Client: The target is the ParE toxin of an Actinomyces ParDE toxin-antitoxin system: MRSYVVRYLPRAQQELADAGLSVLEVSGDVDSAVRTVRHIVTVINSLSTMPSRHRVYTPSRSLSREYRYVRADQHLAFYWVDDESATVTVVRIIHVRADISRHLE

The starting design is an 89-residue minibinder: DEDDEGEEVEVPGESPERKEARRAVRRIARRLVREGMKKYNKEEDKAIKEDPELRALYEAAEAEGSDELYEKVWKLYVKRMAEAKKALQ

Backbone model:
């Protein structure tokens, strides 16, 4: 089984924290916020194996690169797969209710 | 671990308990990312030590805090790994 290196762009790192902070704001519950962050990270870590099994995001407009995504509770993690380097790069972590087309390039 | 977020924006009326909770959430997120990437950073770090171009670019990325420079480091690292793989075949 080929193992992929999983990396986060700095914006995705910030958005992971923002996801937890958003849950904290809505729920007032630190434990819920922490569980959300841990869950997102667990799902992202699973991308180290077979990351191309998840859906390709296919918008009507051209993007600079092919994005795949995976859902973790109320958030989507958008990522690139480079098979030659065996690398997964997490680009964005976006709430499912956000306007996705405004967040991707 | 650092418990000061540094750039934290004041939230009007926020209790000390809520401020502490926000700091805890940020700290955990940073830690989990760092731990996940630390495993993979070992191989990149070795390549940076062995390649003067990677090292110079990485130092520039660190100094500037630039996503674009970090991406350039990654792309150069990937190129070097591909070249090394080809040389072994």
């Amino acid at each position: 089984m080929r193992s992929y290196v999983v990396r986060y762009l700095p914006r995705a790192q910030q958005e992971l924290a923002d996801a937890g902070l958003s849950v904290l704001e809505v729920s007032g519950d630190v434990d819920s916020a922490v569980r959300t962050v841990r869950h997102i990270v667990t799902v992202i870590n699973s991308l180290s194996t077979m990351p191309s099994r998840h859906r390709v995001y296919t918008p009507s407009r051209s993007l600079s690169r092919e994005y795949r995504y995976v859902r973790a509770d109320q958030h989507l993690a958008f990522y690139w797969v480079d098979d030659e380097s065996a690398t997964v790069t997490v680009v964005r972590i976006i709430h499912v209710r956000a306007d996705i087309s405004r967040h991707l390039e | 671990d650092e418990d000061d977020e540094g750039e934290e924006v004041e939230v009007p009326g926020e209790s000390p308990e809520r401020k502490e909770a926000r700091r805890a959430v940020r700290r955990i997120a940073r830690r989990l990312v760092r731990e996940g990437m630390k495993k993979y950073n070992k191989e990149e770090d070795k390549a940076i030590k062995e390649d003067p171009e990677l090292r110079a670019l990485y130092e520039a990325a660190e100094a500037e805090g630039s996503d674009e420079l970090y991406e350039k480091v990654w792309k150069l690292y990937v190129k070097r790994m591909a070249e090394a793989k080809k040389a072994l075949q």

Where do they meet?

Consultant: The binder's first helix lies along a largely hydrophobic helical face of the target, including Ala17, Leu21, Leu24 and Val34. Its second and fourth helices reach the target's strands, around Val5, Arg7 and Thr87. All structures here are computed, and every binding change is a prediction from the modelled interface, not a measurement.

Client: Does Y40F with E71D leave binding unchanged?

Consultant: Yes, predicted binding is about the same. The binder's Phe40 rests on target Val5 as tyrosine does, so the hydroxyl seems dispensable here. Its Asp71 forms a salt bridge with target Arg65 and contacts Trp80, without evident benefit. The starting design remains the parent sequence, the best so far and the basis for each comparison.

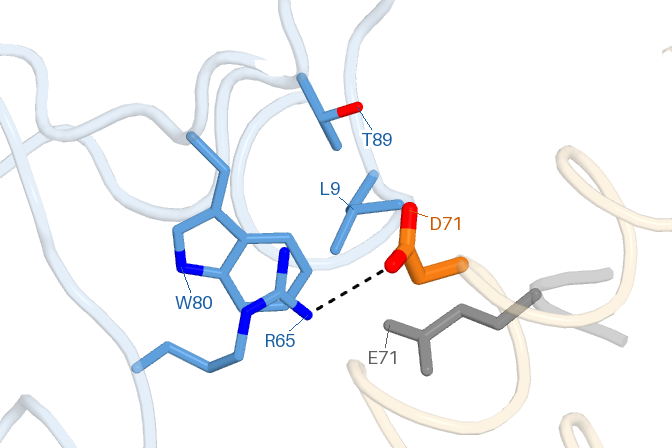
E71D near target Leu9, Arg65, Trp80 and Thr89, with the old side chain gray, the new one orange and target residues blue. These views use one predicted model apiece and draw its polar contacts as dashes; the discussion ignores those that don't recur across predictions.

Client: Tell me whether V78A gains or loses affinity.

Consultant: It loses predicted affinity and is dropped. Alanine still reaches target Ser85, but the binder's Trp74 loses contact with target Thr87. The larger valine may help seat the fourth helix in this design.

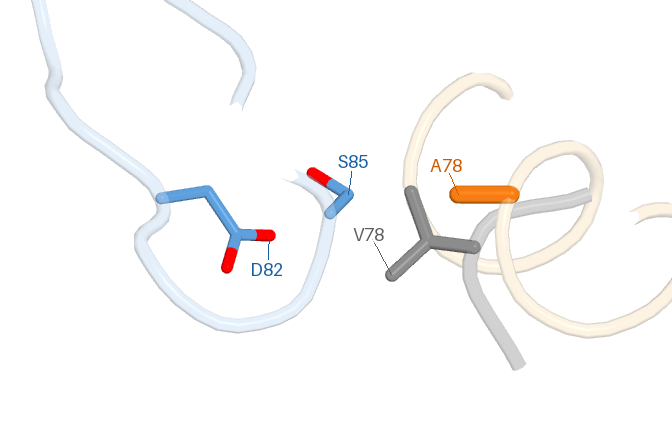
V78A beside target Asp82 and Ser85.

Client: Would you expect A29Y, V33S and D67E together to bind less well than the parent sequence?

Consultant: Yes, far weaker binding is expected, and no reliable complex emerges. In the parent sequence, Ala29 sits against target Leu16 and Ala17, and Val33 against target Tyr8 and Gln13, while Asp67 only grazes the target. Tyrosine may crowd the first spot and serine underfill the second, but their effects cannot be separated.

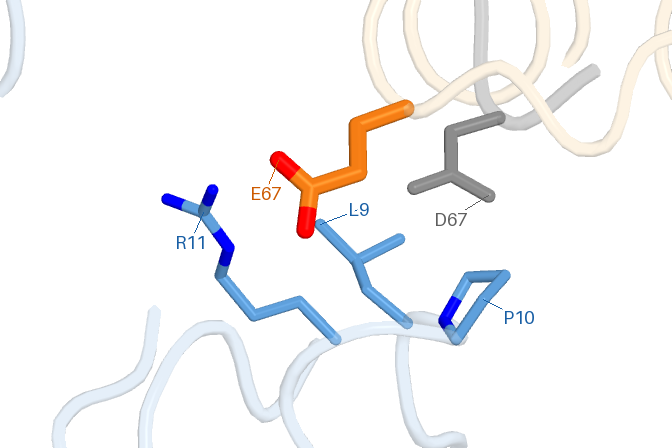
D67E with target Leu9, Pro10 and Arg11.

Client: If the parent sequence acquires D67F, which way does binding move?

Consultant: Downward, by prediction, so Asp67 stays. The aspartate skims target Pro10 and Arg11, whereas phenylalanine lies against target Val91. That added hydrophobic contact does not explain the loss, though giving up a negative charge near an arginine might.

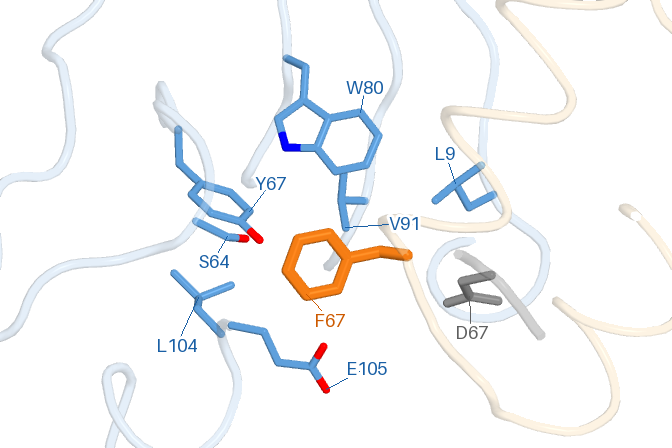
D67F, with the old binder laid onto the new pose, among target residues including Leu9, Trp80 and Val91.

Client: Do I28A, V33R and N41Y cost us any binding?

Consultant: No, predicted binding improves, and this design becomes the parent sequence. The binder's Ala28 keeps isoleucine's contact with target Val34. Its Arg33 retains target Tyr8 and Gln13 and adds Leu16, plausibly through its long aliphatic stem, while its Tyr41 brushes target Arg7 and Tyr8. Binder Val25 also picks up target Leu24 and Ala33, though some contacts elsewhere disappear. The first helix may be settling differently, but no single mutation can take the credit.

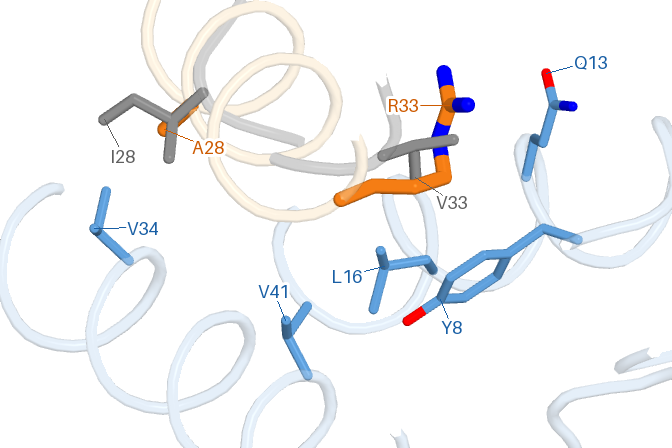
V33R and I28A with target Tyr8, Gln13, Leu16, Val34 and Val41.

Client: Is the design with E2K, R26I and L32K a gain or a loss?

Consultant: A large predicted loss. Binder position 2 has no stable contact either way, and Ile26 meets target Leu21 as arginine does. At binder position 32, lysine trades leucine's contacts with target Val37 and Arg38 for Val41. A positive charge among valines and near an arginine is my main suspect. We keep the parent sequence.

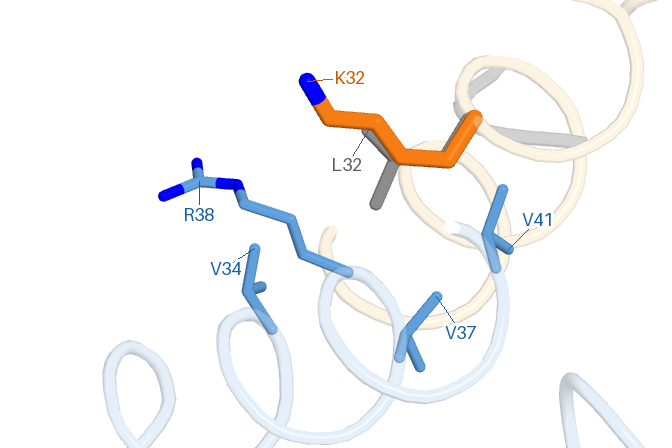
L32K among target Val34, Val37, Arg38 and Val41.

Client: Does W74V leave binding as it is?

Consultant: No, modelled binding falls, so Trp74 stays. This binder tryptophan lies against target Arg7 and Thr87 and hydrogen bonds to the latter, while valine keeps only Arg7. The binder shifts, and its fourth helix loses contacts with target Trp80, Asp82 and Val91. The broad ring probably anchors that helix.

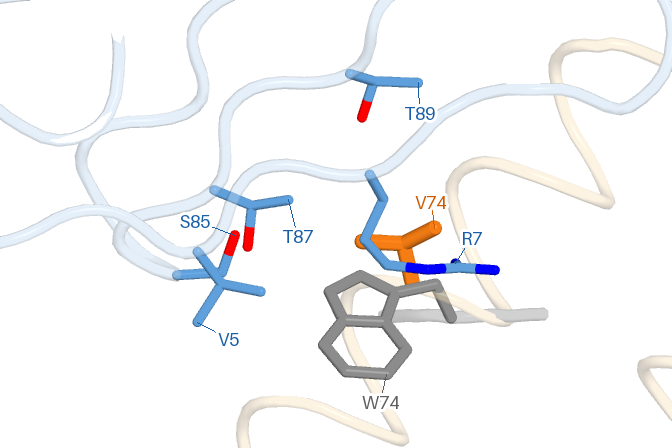
W74V with target Val5, Arg7, Ser85, Thr87 and Thr89.

Client: Tell me whether A29W with Y70T gains or loses affinity.

Consultant: Predicted affinity drops sharply, leaving no trustworthy pose. Tryptophan replaces the binder's small side chain facing target Ala17, and threonine removes the ring resting on target Pro10. Crowding at one site, lost packing at the other, or both could be responsible. Neither is kept.

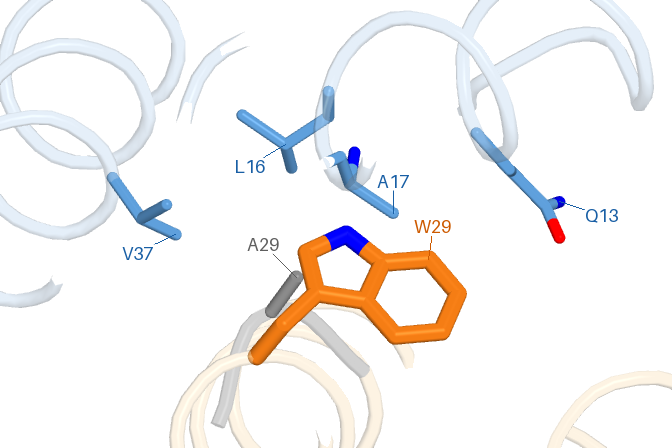
A29W with target Gln13, Leu16, Ala17 and Val37.

Client: Should we anticipate weaker binding from V25Q, L32Y and G65A?

Consultant: Yes, much weaker in the prediction, with no dependable pose to inspect. In the parent sequence, Val25 nestles among target Gly20, Leu21, Leu24 and Ala33, a poor setting for a polar glutamine. Tyrosine may also be too bulky for binder Leu32's place against target Val37 and Arg38. Binder Gly65 hardly meets the target. All three mutations are discarded.

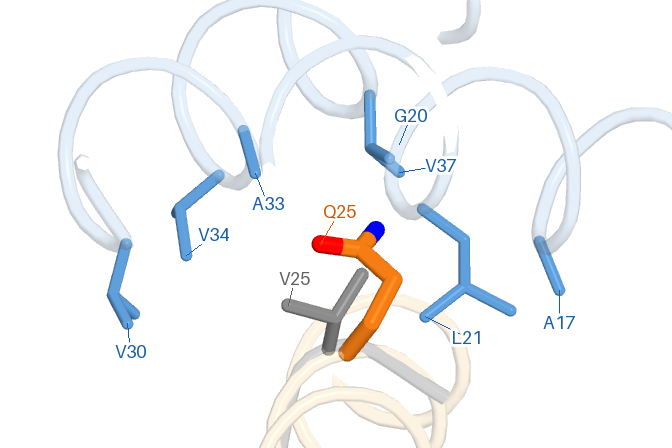
V25Q among target residues including Gly20, Leu21, Ala33 and Val34.

Client: Suppose the parent sequence acquires R18Q, Y40H and E68D. Where does binding go?

Consultant: Probably nowhere, as the prediction is roughly flat. The binder's Gln18 gives up only glancing contacts, and its His40 offers another ring to target Val5. Its Asp68 exchanges a hydrogen bond to target Ser64 and contact with Trp80 for a salt bridge with Arg65, perhaps an even trade. The parent sequence stands.

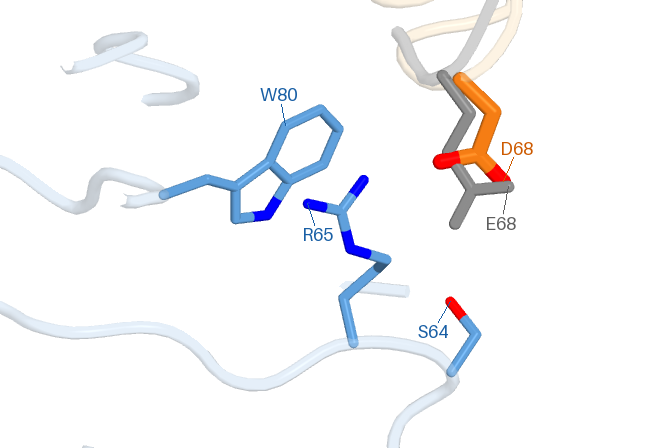
E68D beside target Ser64, Arg65 and Trp80.

Client: Do R18K, R22F and A29F cost us anything?

Consultant: Yes, a great deal of predicted binding, and the binder's placement becomes uncertain. Its Arg18 is marginal to the interface, but its Arg22 lies across target Leu21 and Leu24, so that replacement could matter. This is also another ring at binder position 29, which strengthens the suspicion that little room exists opposite target Ala17.

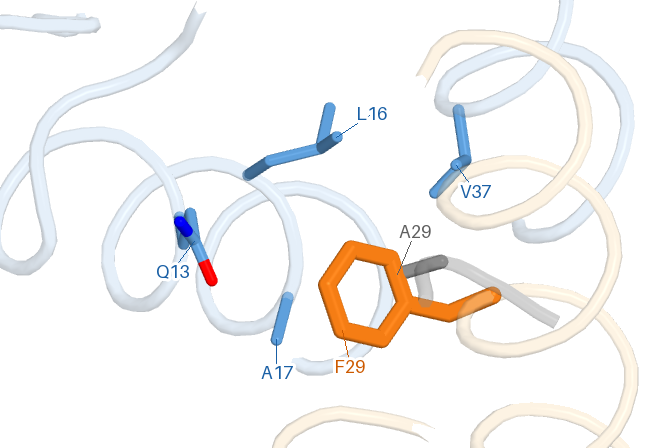
A29F with target Gln13, Leu16, Ala17 and Val37.

Client: In your view, are D1L, R33Y and D67Y together a gain or a loss?

Consultant: A loss, according to the prediction. Binder position 1 makes no lasting contact. Tyr33 keeps arginine's partners and adds a hydrogen bond to target Gln13. The binder's Tyr67 leaves target Leu9, adds Trp80 and Glu105, and hydrogen bonds to Arg92. However, binder Glu68 and Lys75 lose target Trp80 and Asp82, respectively. The new contacts may come at the expense of the fourth helix's fit, and the design is set aside.

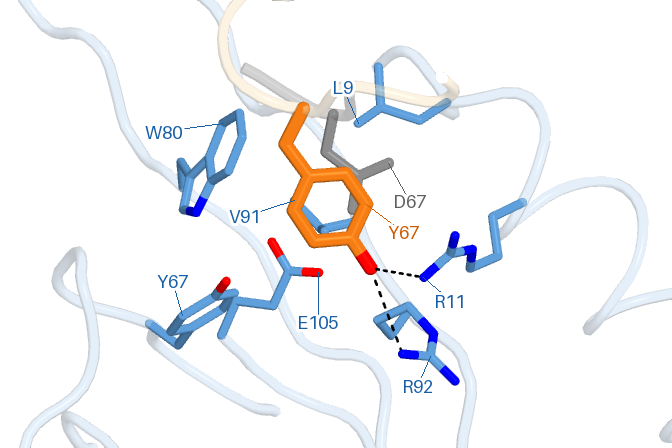
D67Y among target residues including Trp80, Val91, Arg92 and Glu105.

Client: Is binding unchanged by E7F?

Consultant: Yes, essentially, in the prediction. The binder's Glu7, in a loop, only brushes target Gln14, and phenylalanine finds no regular partner, so little seems at stake. It is not carried forward.

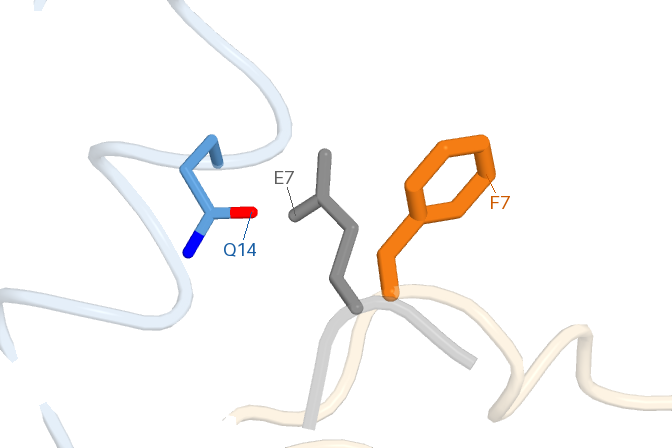
E7F near target Gln14.

Client: Tell me whether D1H gains or loses affinity.

Consultant: Neither, as computed affinity stays about level. The binder's first residue has no consistent target contact as aspartate or histidine. The parent sequence keeps Asp1.

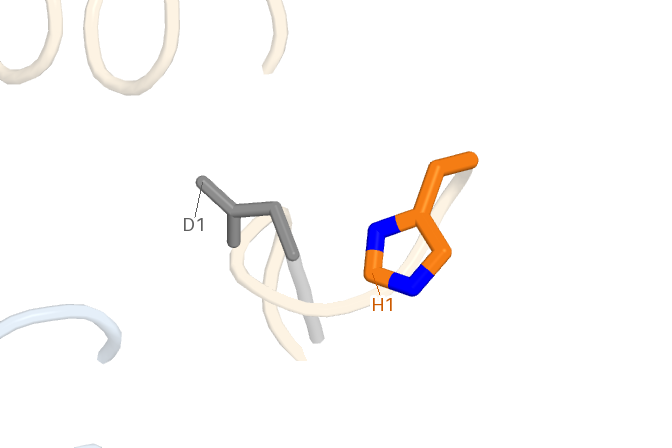
D1H, with the old binder laid onto the new pose and no target residue close enough to draw.

Client: Would you anticipate that M37H binds less well?

Consultant: No, better binding is expected, and it joins the parent sequence. In the loop after the binder's first helix, methionine grazes target Val5 and Val6, whereas histidine lightly touches target Asn45. Meanwhile binder Tyr40 gains a hydrogen bond to the backbone of target Val6. Histidine's own contact is so slight that the benefit may be indirect, through the placement of its neighbours.

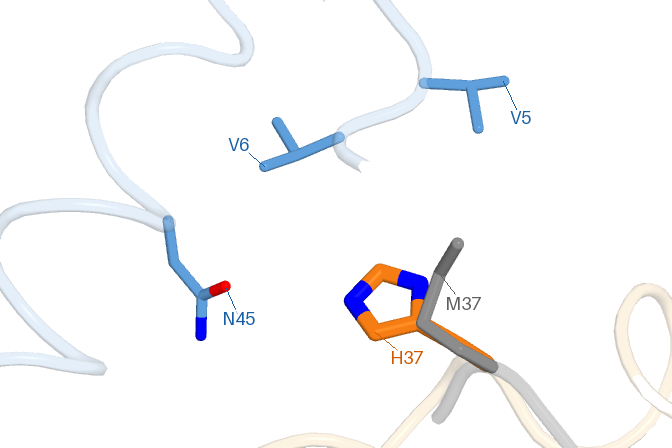
M37H with target Val5, Val6 and Asn45.

Client: If we add A29M and Y40L, which direction does binding take?

Consultant: Steeply downward in the prediction, so both are dropped. The binder's Met29 reaches target Leu16 as well as Ala17, but binder Arg22 loses target Leu24, perhaps because the helix is nudged aside. Binder Leu40 loses tyrosine's contacts with target Val5 and Arg7 and its hydrogen bond to Val6. Either mutation could do the damage.

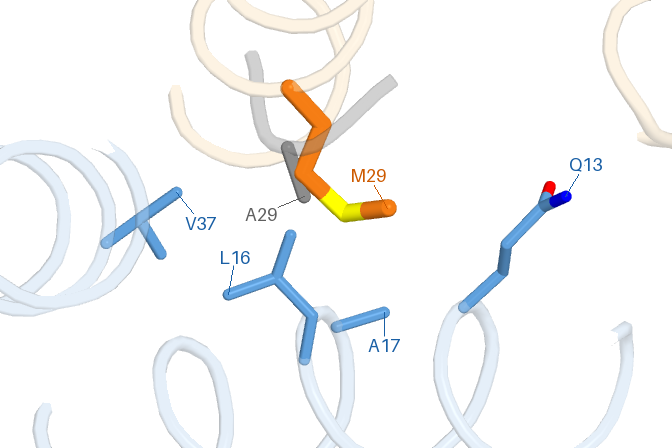
A29M with target Gln13, Leu16, Ala17 and Val37.

Client: Does D67L cost us any binding?

Consultant: Yes, modelled binding weakens. The binder's aspartate contacts target Leu9 and Val91, while leucine moves to the target's Tyr67 and Trp80. Despite some new contacts, binder Glu68 loses target Trp80, binder Trp74 loses target Val5, and binder Tyr40 loses its hydrogen bond. As with phenylalanine, a hydrophobic replacement seems to suit this spot less well, so aspartate stays.

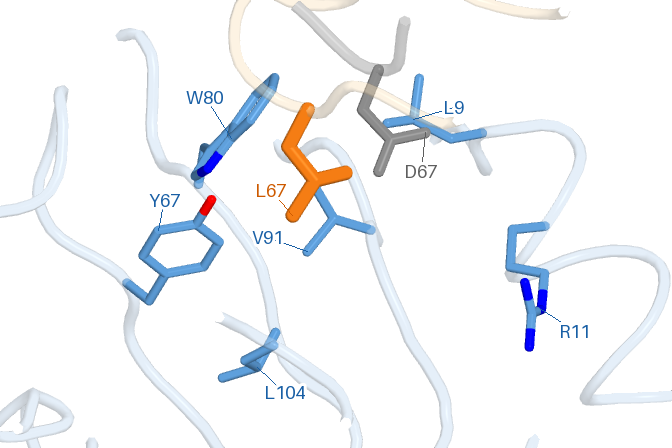
D67L among target residues including Leu9, Tyr67, Trp80 and Val91.

Client: Would you call E62K with V78A a gain or a loss?

Consultant: A large predicted gain, making this the parent sequence. Binder position 62 has no stable target contact before or after, and Ala78 only skims target Ser85 and Thr87. Elsewhere, the binder's Asp4 meets target Pro10, its His37 hydrogen bonds to target Asn45, and its Tyr41 settles on target Arg7, although Tyr40's hydrogen bond and a few other contacts go. V78A alone scores as a predicted loss in the starting design, so the gain may depend on Lys62, the intervening mutations, or both. The contacts at the mutated positions do not explain it.

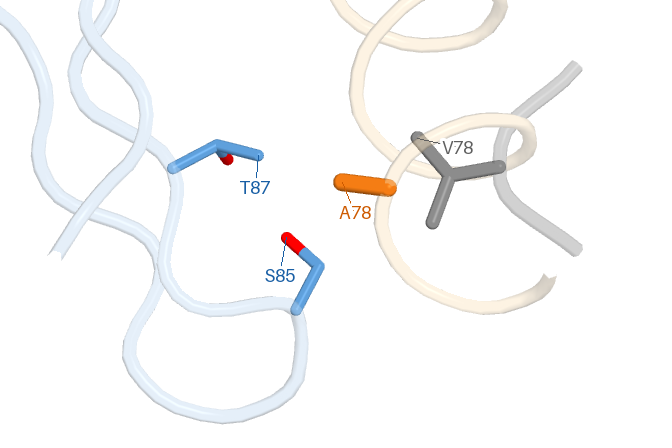
V78A beside target Ser85 and Thr87.

Client: Do D4Y and R33F leave binding unchanged?

Consultant: No, predicted binding falls heavily. The binder's Tyr4 loses aspartate's contact with target Pro10 and a backbone hydrogen bond with Gln13. Its Phe33 keeps target Tyr8 and Gln13 but loses Leu16, and the bond between binder His37 and target Asn45 disappears. Removing arginine's positive charge from near target Arg7 is evidently not enough to compensate.

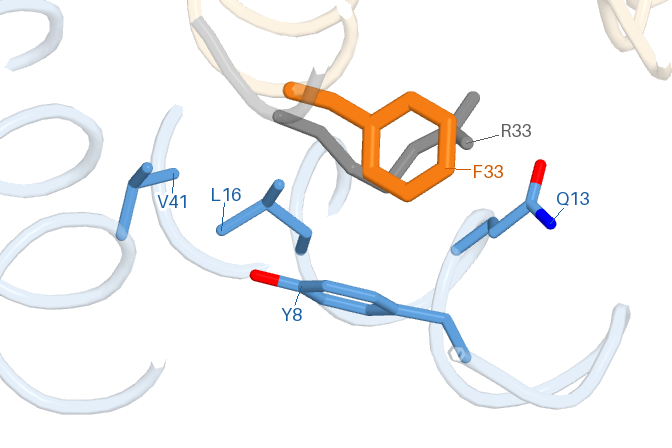
R33F with target Tyr8, Gln13, Leu16 and Val41.

Client: Which design is best overall?

Consultant: The one carrying I28A, V33R, M37H, N41Y, E62K and V78A. It is predicted to bind far better than the starting design, with a confidently modelled interface: DEDDEGEEVEVPGESPERKEARRAVRRAARRLRREGHKKYYKEEDKAIKEDPELRALYEAAKAEGSDELYEKVWKLYAKRMAEAKKALQ

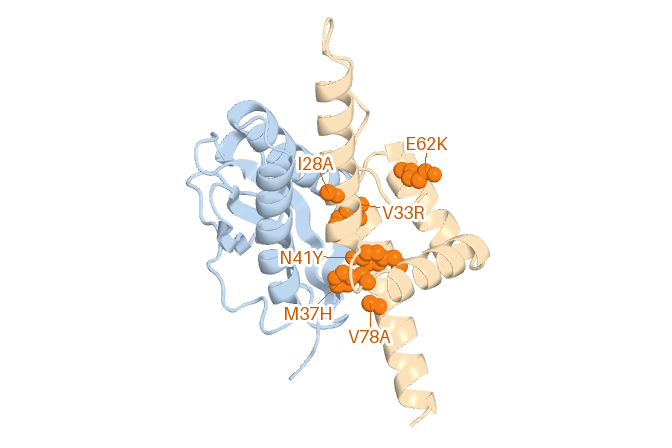
The final complex, with the target pale blue, the binder pale orange and side chains that differ from the start as orange spheres.

Client: What does this target want from a binder?

Consultant: Along the binder's first helix, the predictions favor compact, nonpolar side chains: Val25 among target Gly20, Leu21, Leu24 and Ala33, Ala28 against Val34, Ala29 against Ala17, and Leu32 against Val37 and Arg38. The favored designs also carry a long, flexible Arg33 across target Tyr8, Gln13 and Leu16. Most of this evidence comes from combined mutations, so individual preferences remain inferences.

Beyond that helix, they favor binder His37 near target Asn45, and rings against the target's first strand. Binder position 40 tolerates tyrosine, phenylalanine or histidine on target Val5, Tyr41 hydrogen bonds to target Val6, and Trp74 spans target Arg7, Tyr8, Leu9 and Thr89. Binder Asp67 is preferred to the hydrophobic replacements tried. Salt bridges complete the modelled interface, pairing binder Glu44, Glu71 and Lys79 with target Arg7, Arg65 and Glu84, respectively.

The predictions argue against shrinking binder Trp74, placing large hydrophobic residues at position 67, or enlarging Ala29, since every design doing the last fares far worse. More tentatively, they disfavor polar or charged residues at binder positions 25 and 32 and aromatics at 33. Extra contacts alone are a poor guide, because several designs gain them and still lose predicted affinity.